Client: The target is a DUF2591 domain-containing protein from Burkholderiales.

Target sequence: MKVFELNGVWLDYWVARGHDKIVALPIDGSRQEVGFDYIPCYSTDWSLGGPIIERGKIVLLPPPAHAKDCQWCACSGAYFETIHSMDGAQEGPTPLIAGMRAFVVEKFGEEVPPTIVGDTTDTAAD

Starting nanobody, numbered sequentially along the chain: QVQLQESGGGLVQPGGSLRLSCAASGLVNNIWAMGWFRQAPGKEREFVAMISRFSGYTDYADSVKGRFTISRDNGKNTVYLQMDSLKPEDTAVYYCAADVLIRPASGGPEVTESWGQGTQVTVSS

Here is the predicted structure of the unmutated complex.
Amino acid sequence: MKVFELNGVWLDYWVARGHDKIVALPIDGSRQEVGFDYIPCYSTDWSLGGPIIERGKIVLLPPPAHAKDCQWCACSGAYFETIHSMDGAQEGPTPLIAGMRAFVVEKFGEEVPPTIVGDTTDTAAD
Amino acid sequence: QVQLQESGGGLVQPGGSLRLSCAASGLVNNIWAMGWFRQAPGKEREFVAMISRFSGYTDYADSVKGRFTISRDNGKNTVYLQMDSLKPEDTAVYYCAADVLIRPASGGPEVTESWGQGTQVTVSS
């Protein structure tokens, strides 16, 4: 699954995985399962996603001034400061969504393991 | 430093078509959006179309929606503007632009815009 396609609780799940939380797959949109950490609303709550952006020095770029309907862009500060490249940059309809996608790409690459959304063979044990 | 080179301008009759190209060179990995602007004589420069580099999201001025299509090559360093159903009102110099993230010698990352030299499009009967 491409990180660019992640949103909502599935984006927040992968952010939580990258932030070393022990979280269950949000199969039915649930953020809390017995024996697991709560999945925080990183991509919609600045108080939760902002510290990740700050610690990761994630670069946030607004939509181009002339085309305000375009997406926000975000990229890894580590890549930009080290190799002066936007490789792995992500886009999203909000700066938090773009920033959280960039964080997930930094941790896992541009694709994450397939989610079982819509699949009858759900494997939450992994 | 990003350099932009436009091509494809020319003279065409009303109802005709042209395809503009813009090739980027230099710090191309630091571009996150490219697009087209135009300026007719005696008028202010106006936005025409934009494409985002990573997702390929597009935006258009209302005056060209349905007639113009912006696209890019697989390398994402060349953008095209397909202009169909051209009208005399589309007569202008067309400029390619790119939004670039740069690292100046001092300070943090900065946004800048790079511009091409422009290509003339003339629509006349």

Consultant: The structures and binding effects, however plausible, are computed rather than measured.

Client: The first trial combines W32Y, A33M and P109Y. The binder's W32, in CDR1, rests on the target's L61, C73 and M86, while A33 grazes target P64 and P109, in CDR3, meets target F80. Would this variant lose its grip?

Consultant: No, its predicted grip tightens, making it the parent for subsequent substitutions. Y32 keeps the same partners, M33 reaches target P64 and C70, and Y109 covers target V59 and F80 while hydrogen-bonding to E81 and the G77 backbone. Fuller coverage probably helps, though no single substitution can be credited.

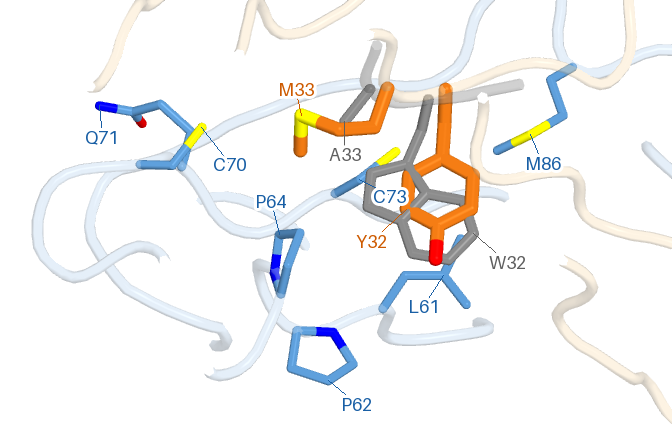
W32Y and A33M, with old side chains gray, new ones orange and target residues, including L61, P64, C70 and M86, blue. Dashes in these pictures mark polar contacts in a single prediction; the text follows the consensus of the predictions, so the two can differ.

Client: In CDR2, S52 hydrogen-bonds to target E91. In which direction does S52D push binding?

Consultant: Sharply downward, in the prediction. D52 lies against target C70 and E91, and the binder's F54 loses its backbone hydrogen bond to E91. Repulsion between neighboring carboxylates is the likely cause.

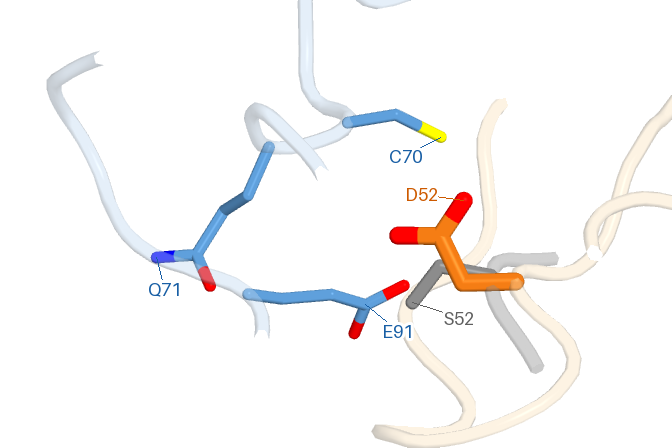
S52D beside target C70, Q71 and E91.

Client: Y32 contacts target L61, C73 and M86, and R103, in CDR3, forms a salt bridge with target E81. Compared with the parent, does Y32N with R103H improve binding?

Consultant: No, predicted binding declines steeply. No reliable pose emerges, so the new contacts are unknown. Asparagine may cover that hydrophobic patch poorly, but its effect cannot be separated from the histidine's.

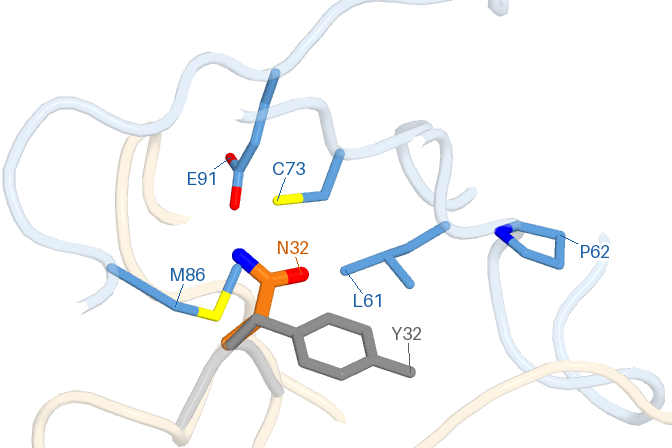
Y32N, overlaid on the parent's pose, near target L61, C73 and M86.

Client: Next come Y32M, D59K and Y109R. The tyrosines cover the target's L61 and F80 patches, while D59, in CDR2, hydrogen-bonds to the target backbone at K68 and D69. True or false: these would impair recognition?

Consultant: True, predicted recognition is severely impaired, and the binder cannot be placed with confidence. Lysine cannot accept hydrogen bonds as aspartate does, and two aromatic rings are gone; any of these losses could matter.

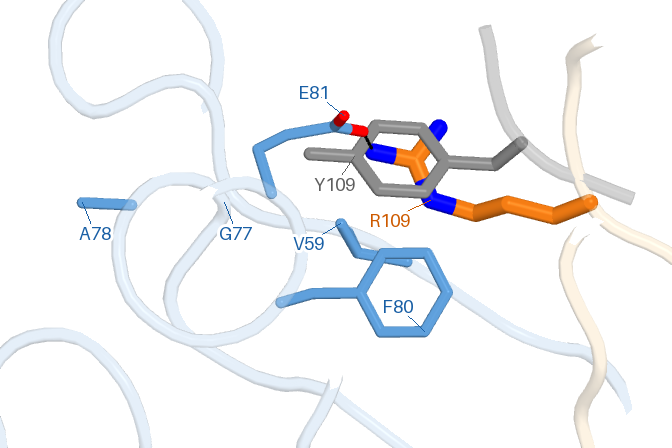
Y109R with target V59, G77, F80 and E81.

Client: D99, in CDR3, only brushes target P64. Frankly, is D99Y bad news for binding?

Consultant: No, good news: predicted binding rises, and this becomes the parent. Y99 settles against target P64 and hydrogen-bonds to H66, while the binder's Y57 gains a hydrogen bond to target Q71. Aromatic rings pair well with proline, which plausibly explains the gain.

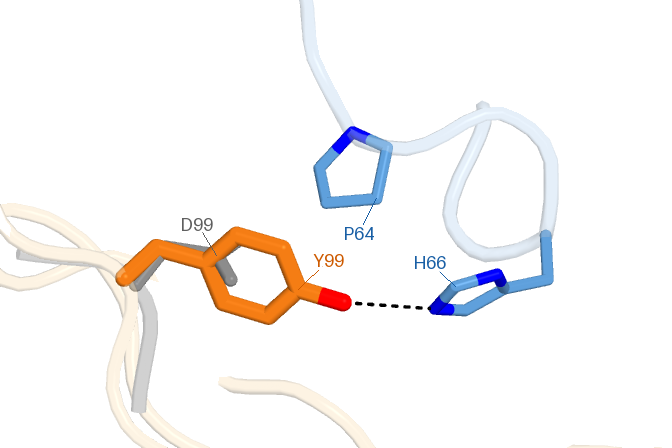
D99Y beside target P64 and H66.

Client: Suppose F54Y, D59G and L101R are introduced. F54, in CDR2, touches target C73, M86, A89 and E91; D59 holds the target's K68–D69 backbone; and L101, in CDR3, nestles among target V59, L61, F80 and M86. What happens to binding?

Consultant: It is expected to weaken greatly, with no trustworthy pose to inspect. Putting arginine's charge among hydrophobic residues is one suspect, though the other substitutions may contribute.

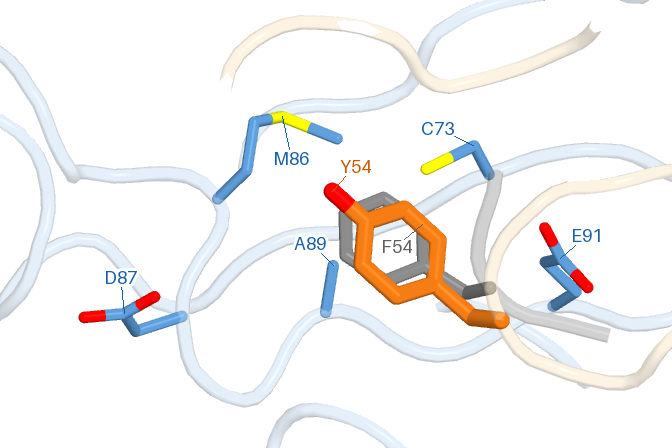
F54Y near target C73, M86, A89 and E91.

Client: A105, in CDR3, makes no lasting contact with the target. Would A105P loosen the grip?

Consultant: No, the modelled grip stays about the same, and the parent is kept. Proline makes no lasting contact either, and the loop apparently tolerates its rigidity.

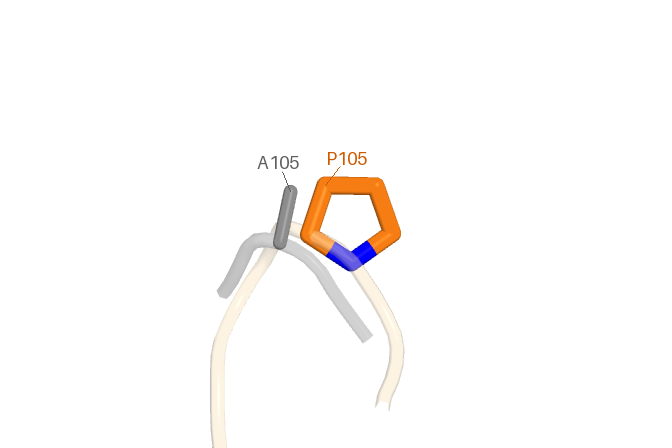
A105P, with no target residue close enough to draw.

Client: Y32 sits on target L61, C73 and M86. Y57, in CDR2, lies along target C70, Q71 and E91. Which way do Y32G and Y57T push binding?

Consultant: Far downward, by prediction. G32 merely skims target M86, T57 retains only target C70, and F54 loses its backbone bond to target E91. Uncovering the hydrophobic patch is a likely cost, although the substitutions are not separated here.

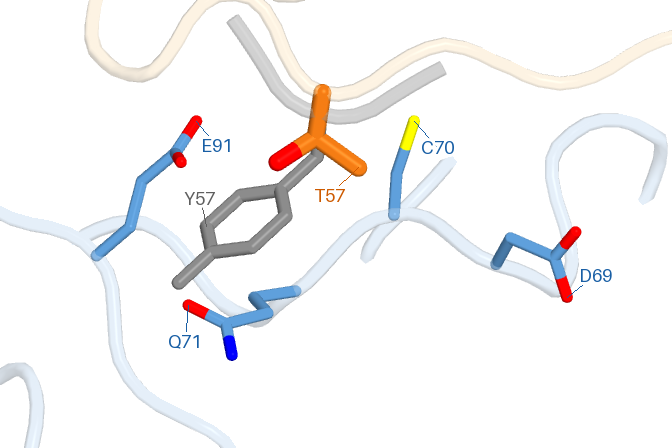
Y57T near target C70, Q71 and E91.

Client: Now M33Q, S52R and D59N. M33 contacts target P64 and C70, S52 bonds to target E91, and D59 to the target's K68–D69 backbone. Is binding improved over the parent?

Consultant: No, computed binding declines heavily. R52 forms a salt bridge with target E91, but the binder's F54 and S55 lose their backbone bonds to it. Q33 hardly reaches the target, and N59 keeps only target A67. One new charge pair seemingly cannot replace the lost packing and hydrogen bonds.

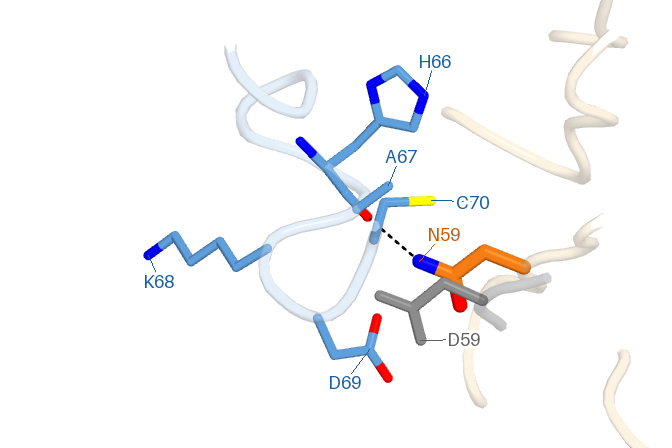
D59N beside target A67, K68 and D69.

Client: Y99 engages target P64 and H66, and Y109 engages target V59, G77, F80 and E81. Y99M with Y109I would impair recognition: true?

Consultant: True, recognition is predicted to suffer. M99 only grazes target P64, and I109 keeps just target F80. Elsewhere, the binder's N29 loses its backbone bond to target M86, and R53 its salt bridge to target D87. The aliphatic replacements probably miss the tyrosines' broad rings and hydroxyls.

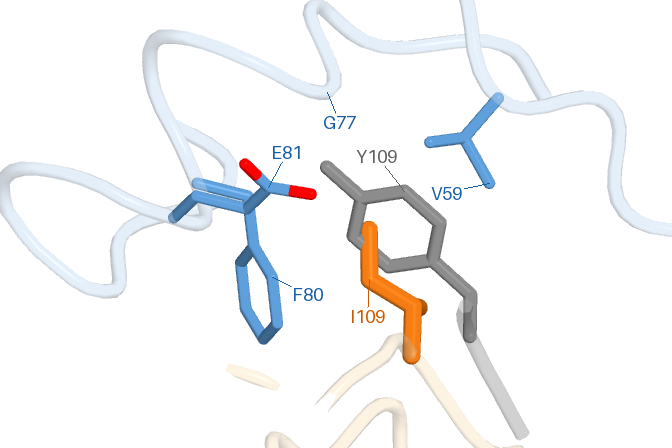
Y109I with target V59, G77, F80 and E81.

Client: N29, in CDR1, touches target S85 and pairs backbones with M86, while L101 and Y109 share target V59 and F80. Are N29R, L101Q and Y109E bad news?

Consultant: Yes, predicted binding suffers badly. R29 gains a salt bridge to target D87, but Q101 lets go of target V59 and F80, and E109 has no stable contact. Polar side chains probably suit this hydrophobic surface poorly, and target E81 may repel the glutamate.

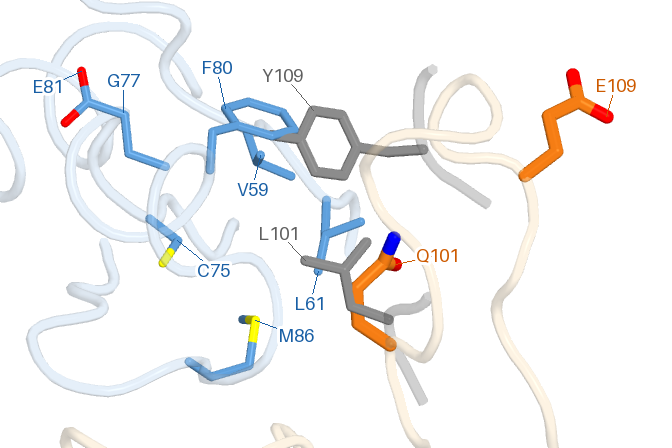
L101Q and Y109E near target V59, L61, F80 and E81.

Client: Y57 contacts target C70 and E91 and hydrogen-bonds to Q71. Suppose Y57V is introduced alone: what happens?

Consultant: Little change is predicted, so the parent stays. V57 just brushes target D69 and C70, and Y99 loses its bond to target H66. Neither that bond nor the ring at 57 seems essential, which points toward Y32G as the main problem in its pairing with Y57T.

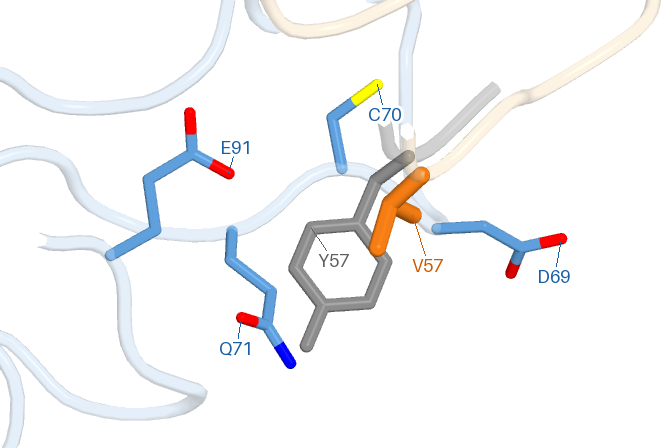
Y57V near target D69, C70 and Q71.

Client: S52 bonds to target E91, while Y109 covers target V59 and F80 and bonds to G77 and E81. Would S52E with Y109Q lose grip?

Consultant: Yes, the predicted grip loosens. E52 gains hydrogen bonds to target Q71 but brings negative charge close to E91. Q109 still touches target V59 and F80, without the tyrosine's hydrogen bonds. Either substitution could account for the decline.

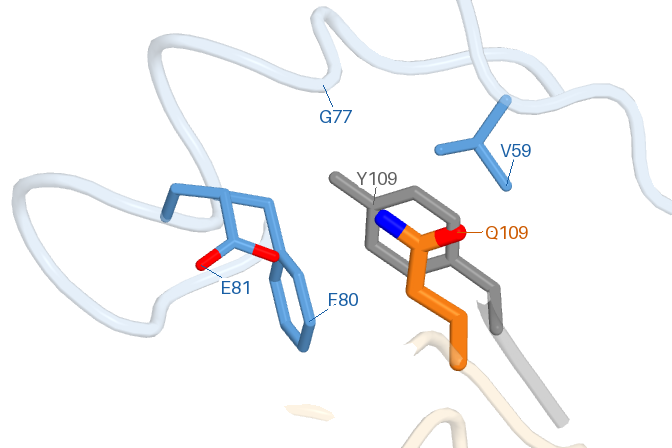
Y109Q with target V59, G77, F80 and E81.

Client: Y57 lies along target C70, Q71 and E91, and R103 makes its salt bridge with target E81. In which direction do Y57I and R103L push binding?

Consultant: Upward, in the prediction, and this becomes the parent. I57 touches target Q71, and both L103 and Y109 rest against target E81. The salt bridge is gone, as is Y99's bond to target H66, so the contacts do not readily explain the gain.

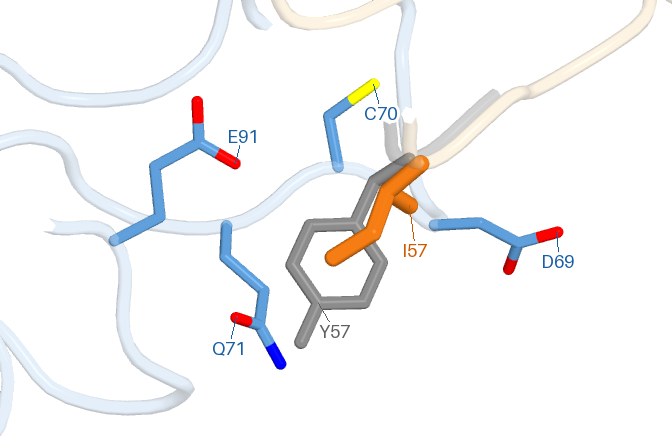
Y57I near target C70, Q71 and E91.

Client: Consider I31V, S55L and L101I. I31, in CDR1, skims target M86; S55, in CDR2, hydrogen-bonds to target E91; and L101 contacts target V59, L61, F80 and M86. Does this version bind better than the parent?

Consultant: No, predicted binding falls a long way. V31 has no stable contact, L55 reaches target F4 but loses the side-chain bond to E91, and I101 loses target V59. The missing hydroxyl or isoleucine's different branching may be responsible.

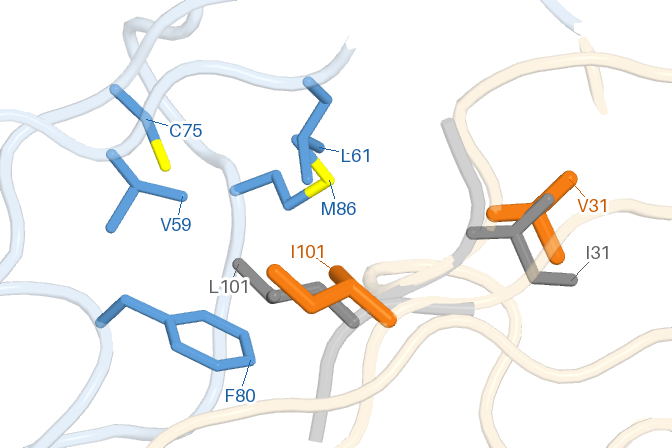
L101I and I31V near target V59, L61, F80 and M86.

Client: S52 donates a hydrogen bond to target E91, and L101 spans target V59, L61, F80 and M86. Is it true that S52G with L101T would impair recognition?

Consultant: True, modelled recognition is impaired. G52 loses that bond, and T101 gives up target V59 and M86. T101 and the binder's N30 gain hydrogen bonds to target H84, but N29 loses its backbone pairing with target M86. The new polar contacts apparently fail to compensate.

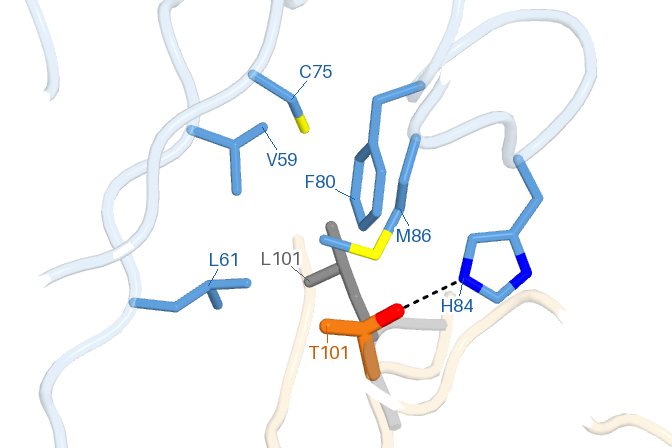
L101T near target L61, F80, H84 and M86.

Client: Which design comes out best overall?

Consultant: The one carrying W32Y, A33M, Y57I, D99Y, R103L and P109Y. Its predicted binding is far better than the starting design's, with moderate confidence in the interface.

Final sequence: QVQLQESGGGLVQPGGSLRLSCAASGLVNNIYMMGWFRQAPGKEREFVAMISRFSGITDYADSVKGRFTISRDNGKNTVYLQMDSLKPEDTAVYYCAAYVLILPASGGYEVTESWGQGTQVTVSS

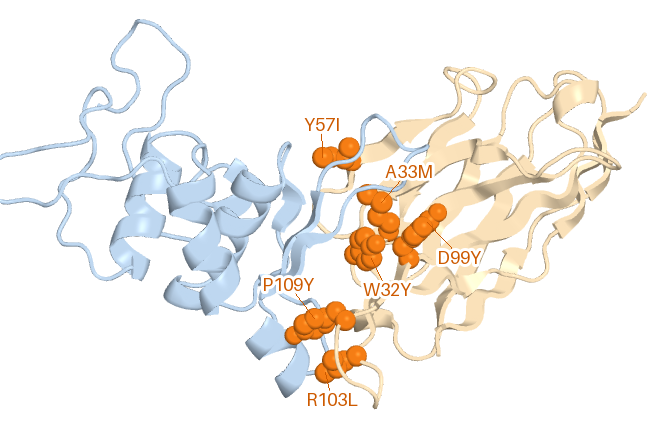
The whole final complex, target pale blue and binder pale orange, with side chains that differ from the start as orange spheres.

Client: What does this target want from a binder?

Consultant: The predictions favor hydrophobic cover for the target's V59, L61, C73, F80 and M86, supplied by aromatic rings at binder positions 32 and 54 and leucine at 101. Tyrosine at 109 adds both packing and hydrogen bonds, while methionine at 33 and tyrosine at 99 suit target P64. They also favor serines at 52 and 55 for target E91, and aspartate at 59 for the target's K68–D69 backbone. Binder positions 57 and 105 look tolerant, and 103 need not be charged.

They argue against an acid at 52, a tiny side chain at 32, polar replacements at 101, and charges at 109, or trading established contacts for a new salt bridge. Most of these preferences come from combined substitutions; those for serine over aspartate at 52 and tyrosine over aspartate at 99 have the most direct support.